# Nanobody design against a ribonuclease P protein

The target was the ribonuclease P protein component from a Patescibacteria bacterium.

Target sequence: MLKKANRINTTRELQKVYRGGKTLHTPALVVKFVAKLKTRIGFVISKKVSKQAVTRNRIKRVLREFMRVSIKKIQPGDYMIVVKPGADKYETFLIREQLEKSLKRSGLWQE

Starting nanobody, numbered sequentially along the chain: QVQLVESGGGLVQAGGSLRLSCAASGRTSSIDTMGWFRQAPGKERDIVAAIVISDGETYYADSVKGRFTISRDNAKNTVYLQMNSLKPEDTAVYYCNAFAFNPGRFDPEASWGQGTQVTVSS

In silico complex, binder last:
Amino acid sequence: MLKKANRINTTRELQKVYRGGKTLHTPALVVKFVAKLKTRIGFVISKKVSKQAVTRNRIKRVLREFMRVSIKKIQPGDYMIVVKPGADKYETFLIREQLEKSLKRSGLWQE
Amino acid sequence: QVQLVESGGGLVQAGGSLRLSCAASGRTSSIDTMGWFRQAPGKERDIVAAIVISDGETYYADSVKGRFTISRDNAKNTVYLQMNSLKPEDTAVYYCNAFAFNPGRFDPEASWGQGTQVTVSS
């Protein structure tokens, strides 16, 4: 579970990340990133992805857990992770794989 | 607006191969990803394979990994699905999909083709 200091929690904060920075595209996700001294992570999963909250929460949980364990390995900054319509048609491991590969290929992974 | 035209579907015996094509036209400069979905009778539409346009990274459903290959011809705005070692359970309508991203909007927009039938007989 992400620590409270590592969460972007408001629509206003999410909009600031959305407007600036780097954009990464995957089949199920759009990732926006703005470099900062500390890492904060927010998720956008609309009902267009699924009308079932259990489905949206499952996707969010997978992505949040991946970001949590990756905190020390990614470039510090604000990350906004937008889940695309149709993501519910993917196996959850494949959504996580998309996020991982996008961070690694874009240079945001600091191994 | 992006238009997608699929081709290459048909009837093939189990163990055989087909190559699907999907040509994109219209406002193609903003396409961020393309992919293939399929829908068998009585089932929901599911992902098959997808590709990121900017860097060529590919993703596959477990059920097709090692048998299907997605690729793109950047100059032609066309994606291909090479389907090898086909099984009766691969029988479905295959839909091409593209997402275009508008930097001024939260809401990614999807375009879909009309579908092409693939039937695998035993």

All structures and binding outcomes here were predictions, with no experimental measurements behind them.

1. The first round combined T33->L/F99->H/R105->K in the nanobody and was predicted to be very damaging relative to the starting design, the initial baseline. In that design, T33 in CDR1 had packed against target T26 and P27 and hydrogen-bonded to K84. In CDR3, F99 had rested on target K84 and P85, and binder R105 had made a backbone hydrogen bond with target Y18. The variant could not be placed reliably, so its new contacts were unknown.

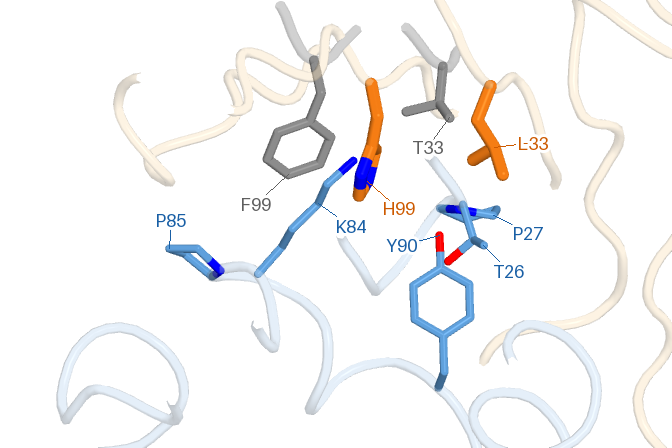
T33->L and F99->H near target T26, P27, K84 and P85, with old side chains in gray, new ones in orange and target residues in blue. These views use one predicted model apiece and draw its polar contacts as dashes; a bond that most other predictions lack is treated as absent in the text.

2. T33->N/N102->D/F106->I was expected to hurt badly. Besides altering CDR1, it replaced two CDR3 residues: N102, which had only grazed target Y18, and F106, whose ring had lain against target Q15, Y18 and M80. No dependable model of the complex emerged, and the loss could not be assigned to any one change.

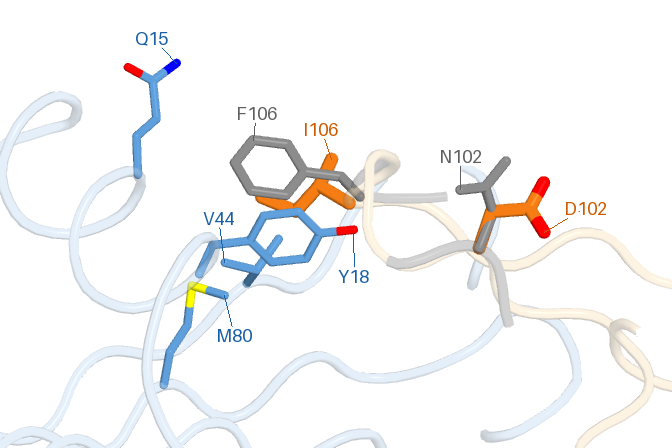
F106->I and N102->D beside target Q15, Y18, V44 and M80.

3. E57->Q/F99->V/F106->I was predicted to be advantageous and became the baseline. In CDR2, E57 had formed a salt bridge with target K101, whereas neutral Q57 hydrogen-bonded to the backbone of target H25. The smaller V99 kept target K84 but lost P85. I106 retained target Q15 and Y18 and exchanged M80 for L14 and V44, plausible partners for a branched aliphatic side chain. Elsewhere, binder V52 gained packing against target H25 and T26, while binder T33 lost its packing. The benefit belonged to the three changes as a set.

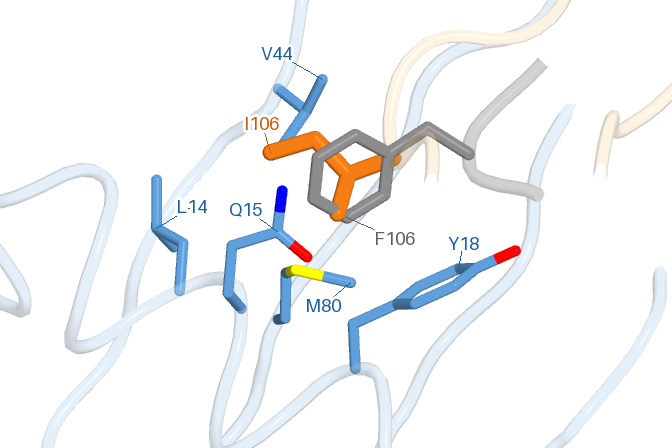
F106->I among target L14, Q15, Y18, V44 and M80.

4. Against the new baseline, T33->N/F101->Y/G104->V was predicted to be strongly damaging. Binder T33 had still hydrogen-bonded to target K84. In CDR3, F101 had covered target V30 and V82, while G104 had made no lasting contact. The variant's position on the target was too uncertain for contacts to explain the result.

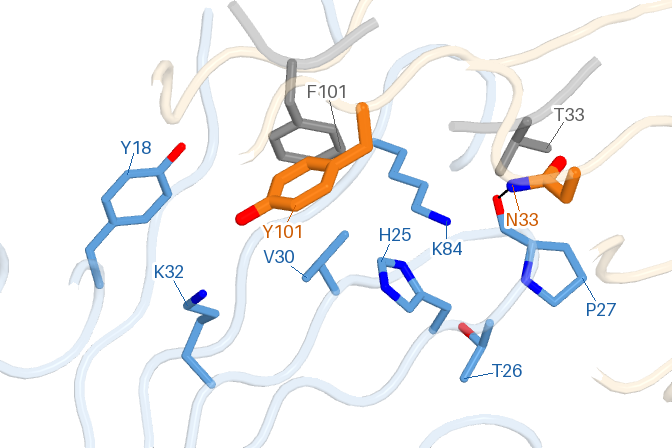
F101->Y and T33->N with target Y18, H25, P27, V30 and K84.

5. T33->N alone was expected to hurt greatly. The threonine's hydrogen bond to target K84 gave way to one between the asparagine and the backbone of target P27, and binder framework residue F37 lost contact with target G86. In this setting, the new backbone bond may have been poor compensation for releasing the lysine.

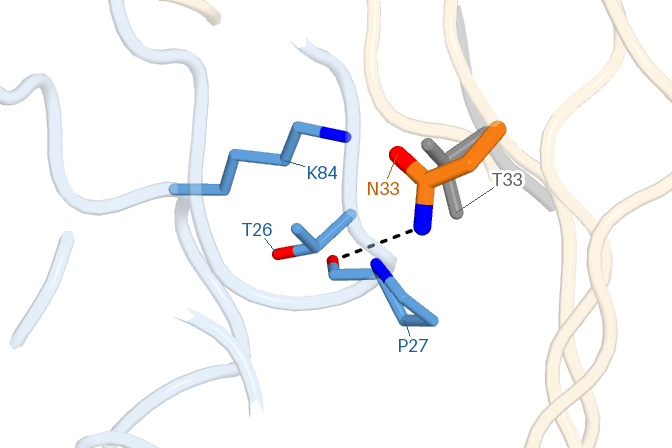
T33->N next to target T26, P27 and K84.

6. The CDR3 changes V99->W/F101->D/I106->L were predicted to be severely damaging. Binder V99 had touched target K84, F101 had met target V30 and V82, and I106 had occupied the patch around target Y18 and V44. No trustworthy pose was found. Putting a carboxylate against two valines was one plausible cost, though the bulky tryptophan or reshaped residue 106 could also have contributed.

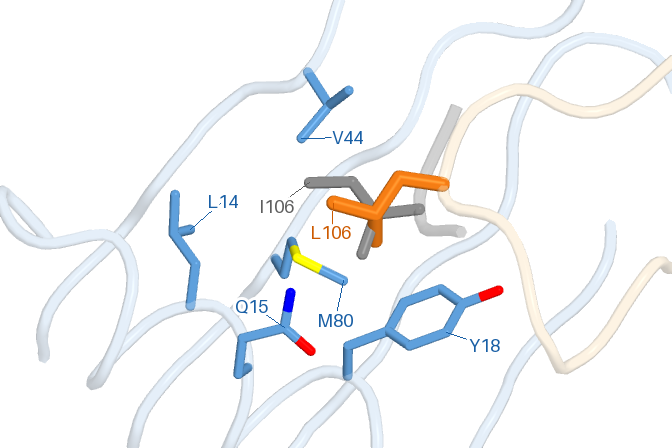
I106->L among target L14, Q15, Y18, V44 and M80.

7. T33->N/Y59->V/G104->V was expected to help, and all three changes entered the baseline. N33 now hydrogen-bonded to both target K84 and the P27 backbone, and also packed against P27. In CDR2, V59 kept the tyrosine's contacts with target P27 and Y90 but lacked L94 in this model. V104 brushed target Y18, and binder framework residues F37 and R45 gained target Y90 and K89, respectively. Compared with round 5, this suggested that the accompanying changes let the asparagine amide reach both partners, using its ability to donate and accept hydrogen bonds.

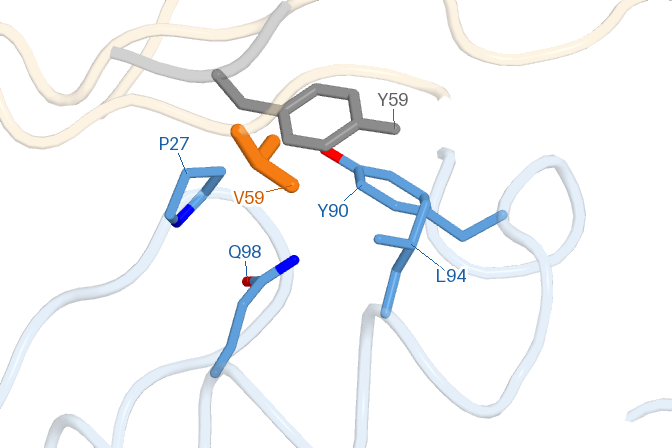
Y59->V beside target P27, Y90, L94 and Q98.

8. In CDR2, A50->Y/V52->M/Q57->T was predicted to be highly damaging. Binder A50 had sat against target P27, V52 had spanned target H25, T26 and P27, and Q57 had bonded to the H25 backbone. The variant had no reliable placement. Larger residues at 50 and 52 may have crowded this close fit, and threonine may have been too short to replace glutamine.

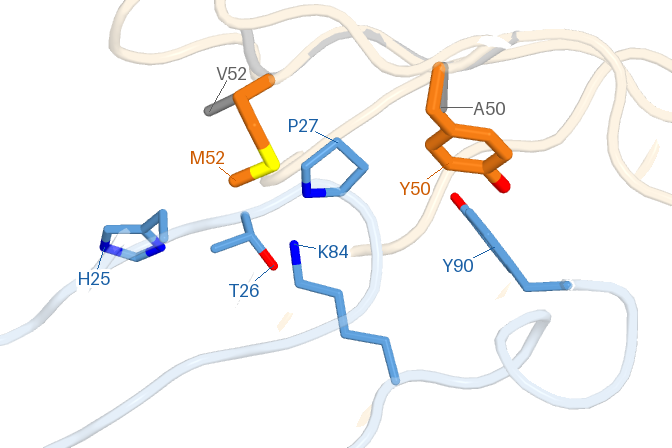
V52->M and A50->Y, overlaid on the baseline pose, near target H25, T26 and P27.

9. D32->E/F101->P/I106->R was expected to hurt severely. D32 in CDR1 had hydrogen-bonded to target H25 and paired with the charge of K84. Binder F101 had contacted target Y18 and V30, and I106 had lain among target Y18, V44, M80 and V82. With no credible complex to inspect, possible causes included proline distorting CDR3 and arginine bringing charge into a largely nonpolar patch.

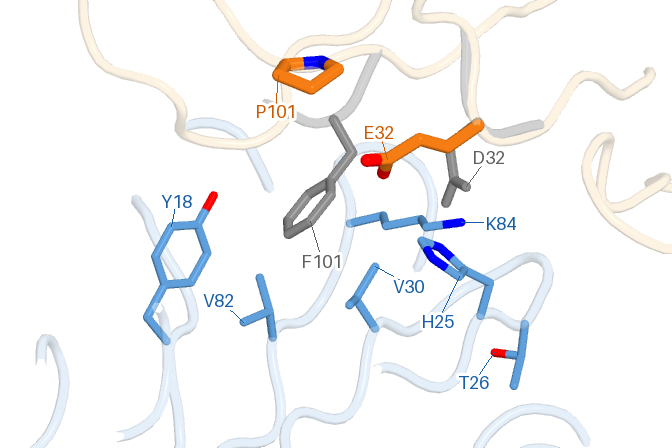
D32->E and F101->P, superimposed on the baseline pose, with target Y18, H25, V30 and K84.

10. V52->E/D107->P/P108->A was predicted to be very damaging. It replaced the binder valine lying along target H25 to P27, the CDR3 aspartate paired with target K48, and the proline resting on target V82 and P85. New contacts could not be established, but losing a salt bridge while shifting a proline probably disturbed both charge pairing and loop shape.

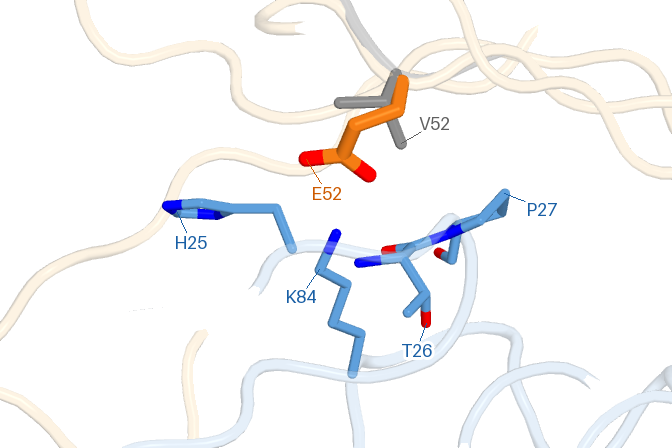
V52->E, laid onto the baseline pose, beside target H25, T26, P27 and K84.

11. The single change F101->Y was predicted to be advantageous and was carried into the baseline. The phenylalanine had packed against target Y18 and V30; the tyrosine kept V30 and met H25 instead of Y18. A ring with a polar tip may have suited this boundary between valine and histidine, although no new hydrogen bond appeared. The same change had been part of round 4, showing how a losing combination could contain a substitution useful in another setting.

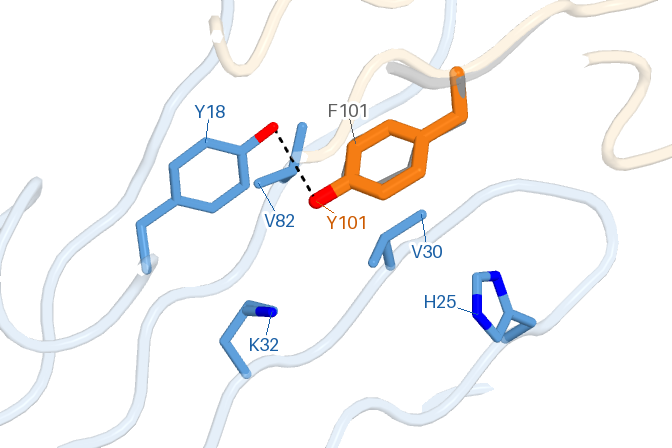
F101->Y among target Y18, H25, V30, K32 and V82.

12. N102->F/I106->W/P108->F was expected to hurt. F102 found no steady partner where the asparagine had grazed target Y18. W106 kept target Y18 and M80, lost V82 and reached Q15, R19 and K32. F108 traded target V82 for V30 and added a backbone hydrogen bond with K48. Meanwhile, binder N33 lost its hold on target P27, and D32 its packing against target H25. The larger CDR3 rings seemed to gain contacts at the expense of CDR1.

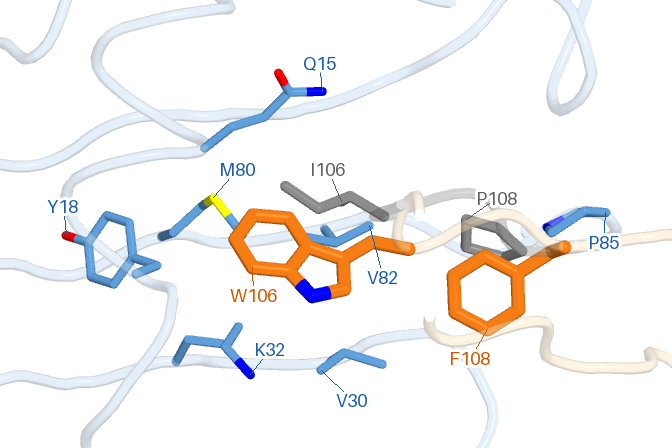
I106->W and P108->F with target Q15, Y18, V30, M80, V82 and P85.

13. The binder changes R105->W/I106->V/P108->M were predicted to be strongly damaging. W105, like the arginine before it, only skimmed the target. The shorter V106 retained target V82 but lost Y18 and M80, while M108 kept target K84 and P85 but lost V82. Binder N33 also lost its hydrogen bond to target K84 and its packing against P27. Thinner nonpolar packing and a loosened CDR1 were both plausible causes.

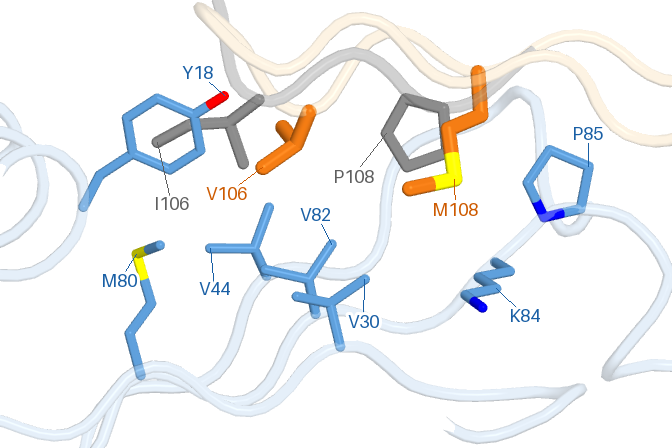
P108->M and I106->V near target Y18, M80, V82, K84 and P85.

14. D32->E/I106->L/E109->G was expected to hurt substantially. E32 preserved the hydrogen bond to target H25 and the salt bridge with K84, though it no longer packed against that lysine. L106 kept target Y18 and M80 but lost V82, and binder P108 lost target P85. CDR3 position 109 barely reached P85 either way. These modest differences did not readily explain so large a decline.

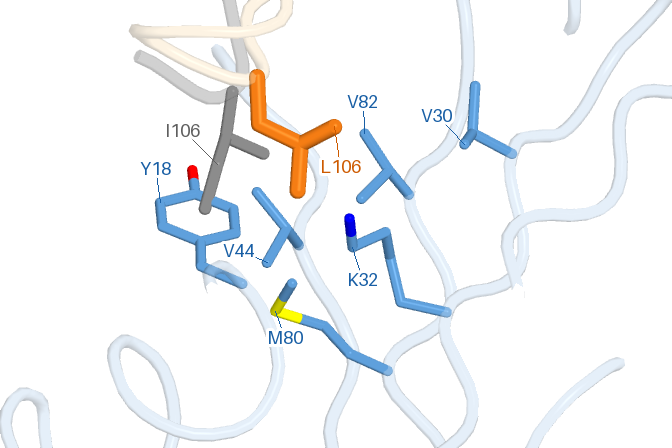
I106->L beside target Y18, V44, M80 and V82.

15. On its own, N33->D was predicted to be highly damaging. The aspartate still packed against target P27 and turned the hydrogen bond with K84 into a salt bridge, but the bond to the P27 backbone disappeared. Unlike asparagine, a charged aspartate side chain cannot donate a hydrogen bond. That loss, perhaps with the cost of a second negative charge beside binder D32, apparently outweighed the new ion pair.

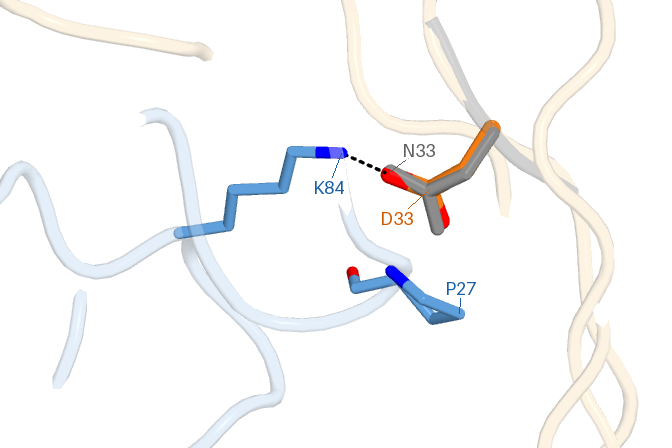
N33->D with target P27 and K84.

16. Q57->R was expected to hurt badly. The binder's glutamine had hydrogen-bonded to the target's H25 backbone and R105, and packed against target T26 and R105. The variant yielded no dependable pose. Since glutamate at this position had earlier paired with target K101, a reasonable inference was that the long, positive arginine fitted poorly near the target's K101 and R105.

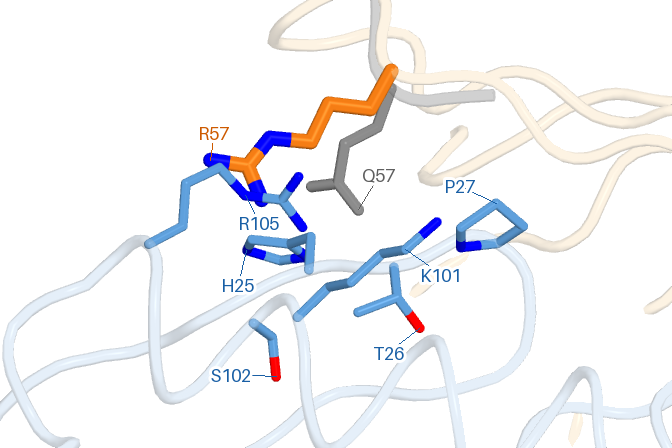
Q57->R, overlaid on the baseline pose, near target H25, T26, K101 and R105.

17. Y101->S was predicted to be severely damaging. The tyrosine had covered target H25 and V30, whereas serine made no persistent contact, and binder D32 also lost its hydrogen bond to H25. A hydroxyl alone thus seemed insufficient: the ring probably supplied the reach and packing surface needed here.

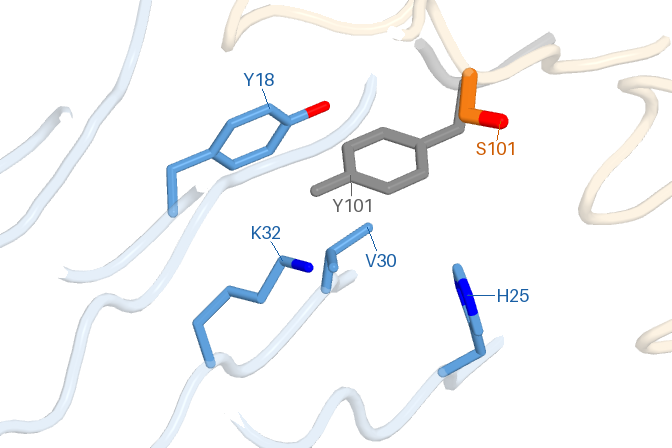
Y101->S beside target Y18, H25, V30 and K32.

18. N33->A/I106->F/D107->Y was expected to hurt greatly. It removed the binder amide linking target P27 and K84 and the carboxylate paired with target K48, and put a ring where isoleucine had met target Y18, M80 and V82. The variant could not be positioned with confidence, so the loss of polar anchors remained a plausible but unconfirmed explanation.

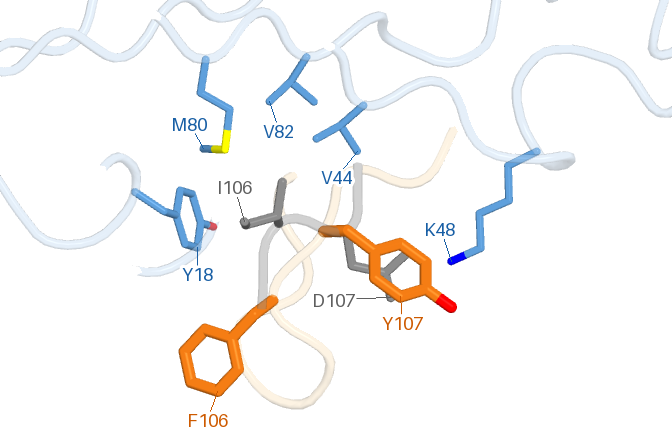
I106->F and D107->Y, superimposed on the baseline pose, with target Y18, K48, M80 and V82.

The best design overall came from round 11 and carried T33->N/E57->Q/Y59->V/F99->V/F101->Y/G104->V/F106->I. Together these changes were predicted to be highly advantageous over the start, and the interface was modelled with confidence.

Final sequence: QVQLVESGGGLVQAGGSLRLSCAASGRTSSIDNMGWFRQAPGKERDIVAAIVISDGQTVYADSVKGRFTISRDNAKNTVYLQMNSLKPEDTAVYYCNAVAYNPVRIDPEASWGQGTQVTVSS

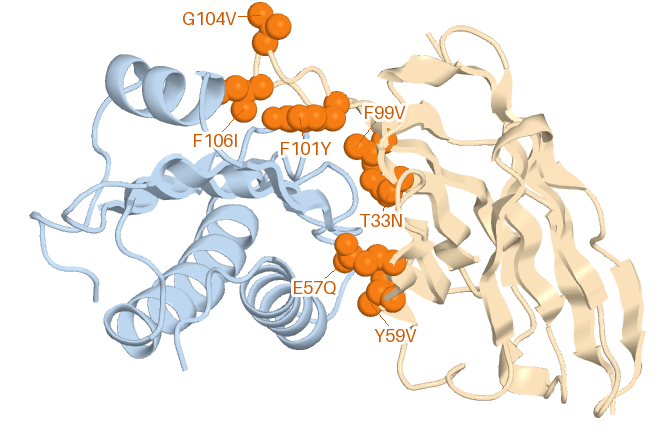
The whole final complex, with the target in pale blue, the binder in pale orange and side chains that differ from the start as orange spheres.

For this target, the predictions favored precise polar contacts surrounded by closely fitted packing. In CDR1, that meant an aspartate at 32 engaging target H25 and K84, and an asparagine at 33 bridging target K84 and the P27 backbone, though the asparagine was favored only alongside V59 and V104. In CDR2, the preferred design placed compact A50, V52 and V59 around target P27, with neutral Q57 bonding to the target's H25 backbone and R105.

In CDR3, the predictions favored an aromatic residue at 101, preferably tyrosine, against target H25 and V30. The best design also had isoleucine at 106 on target Y18, M80 and V82, an acid at 107 facing target K48, and proline at 108 against target V82, K84 and P85, although these three positions were varied only in combinations. Binder framework residues F37, R45, I47 and W112 held the target's K89 and Y90 loop and were never changed.

The clearest things to avoid, according to single-change predictions, were aspartate at 33, arginine at 57 and serine in place of the ring at 101. Less directly, the combinations argued against bulk at 50 and 52, charge on the nonpolar contacts of 101 and 106, and larger CDR3 side chains that gained contacts while CDR1 lost its own.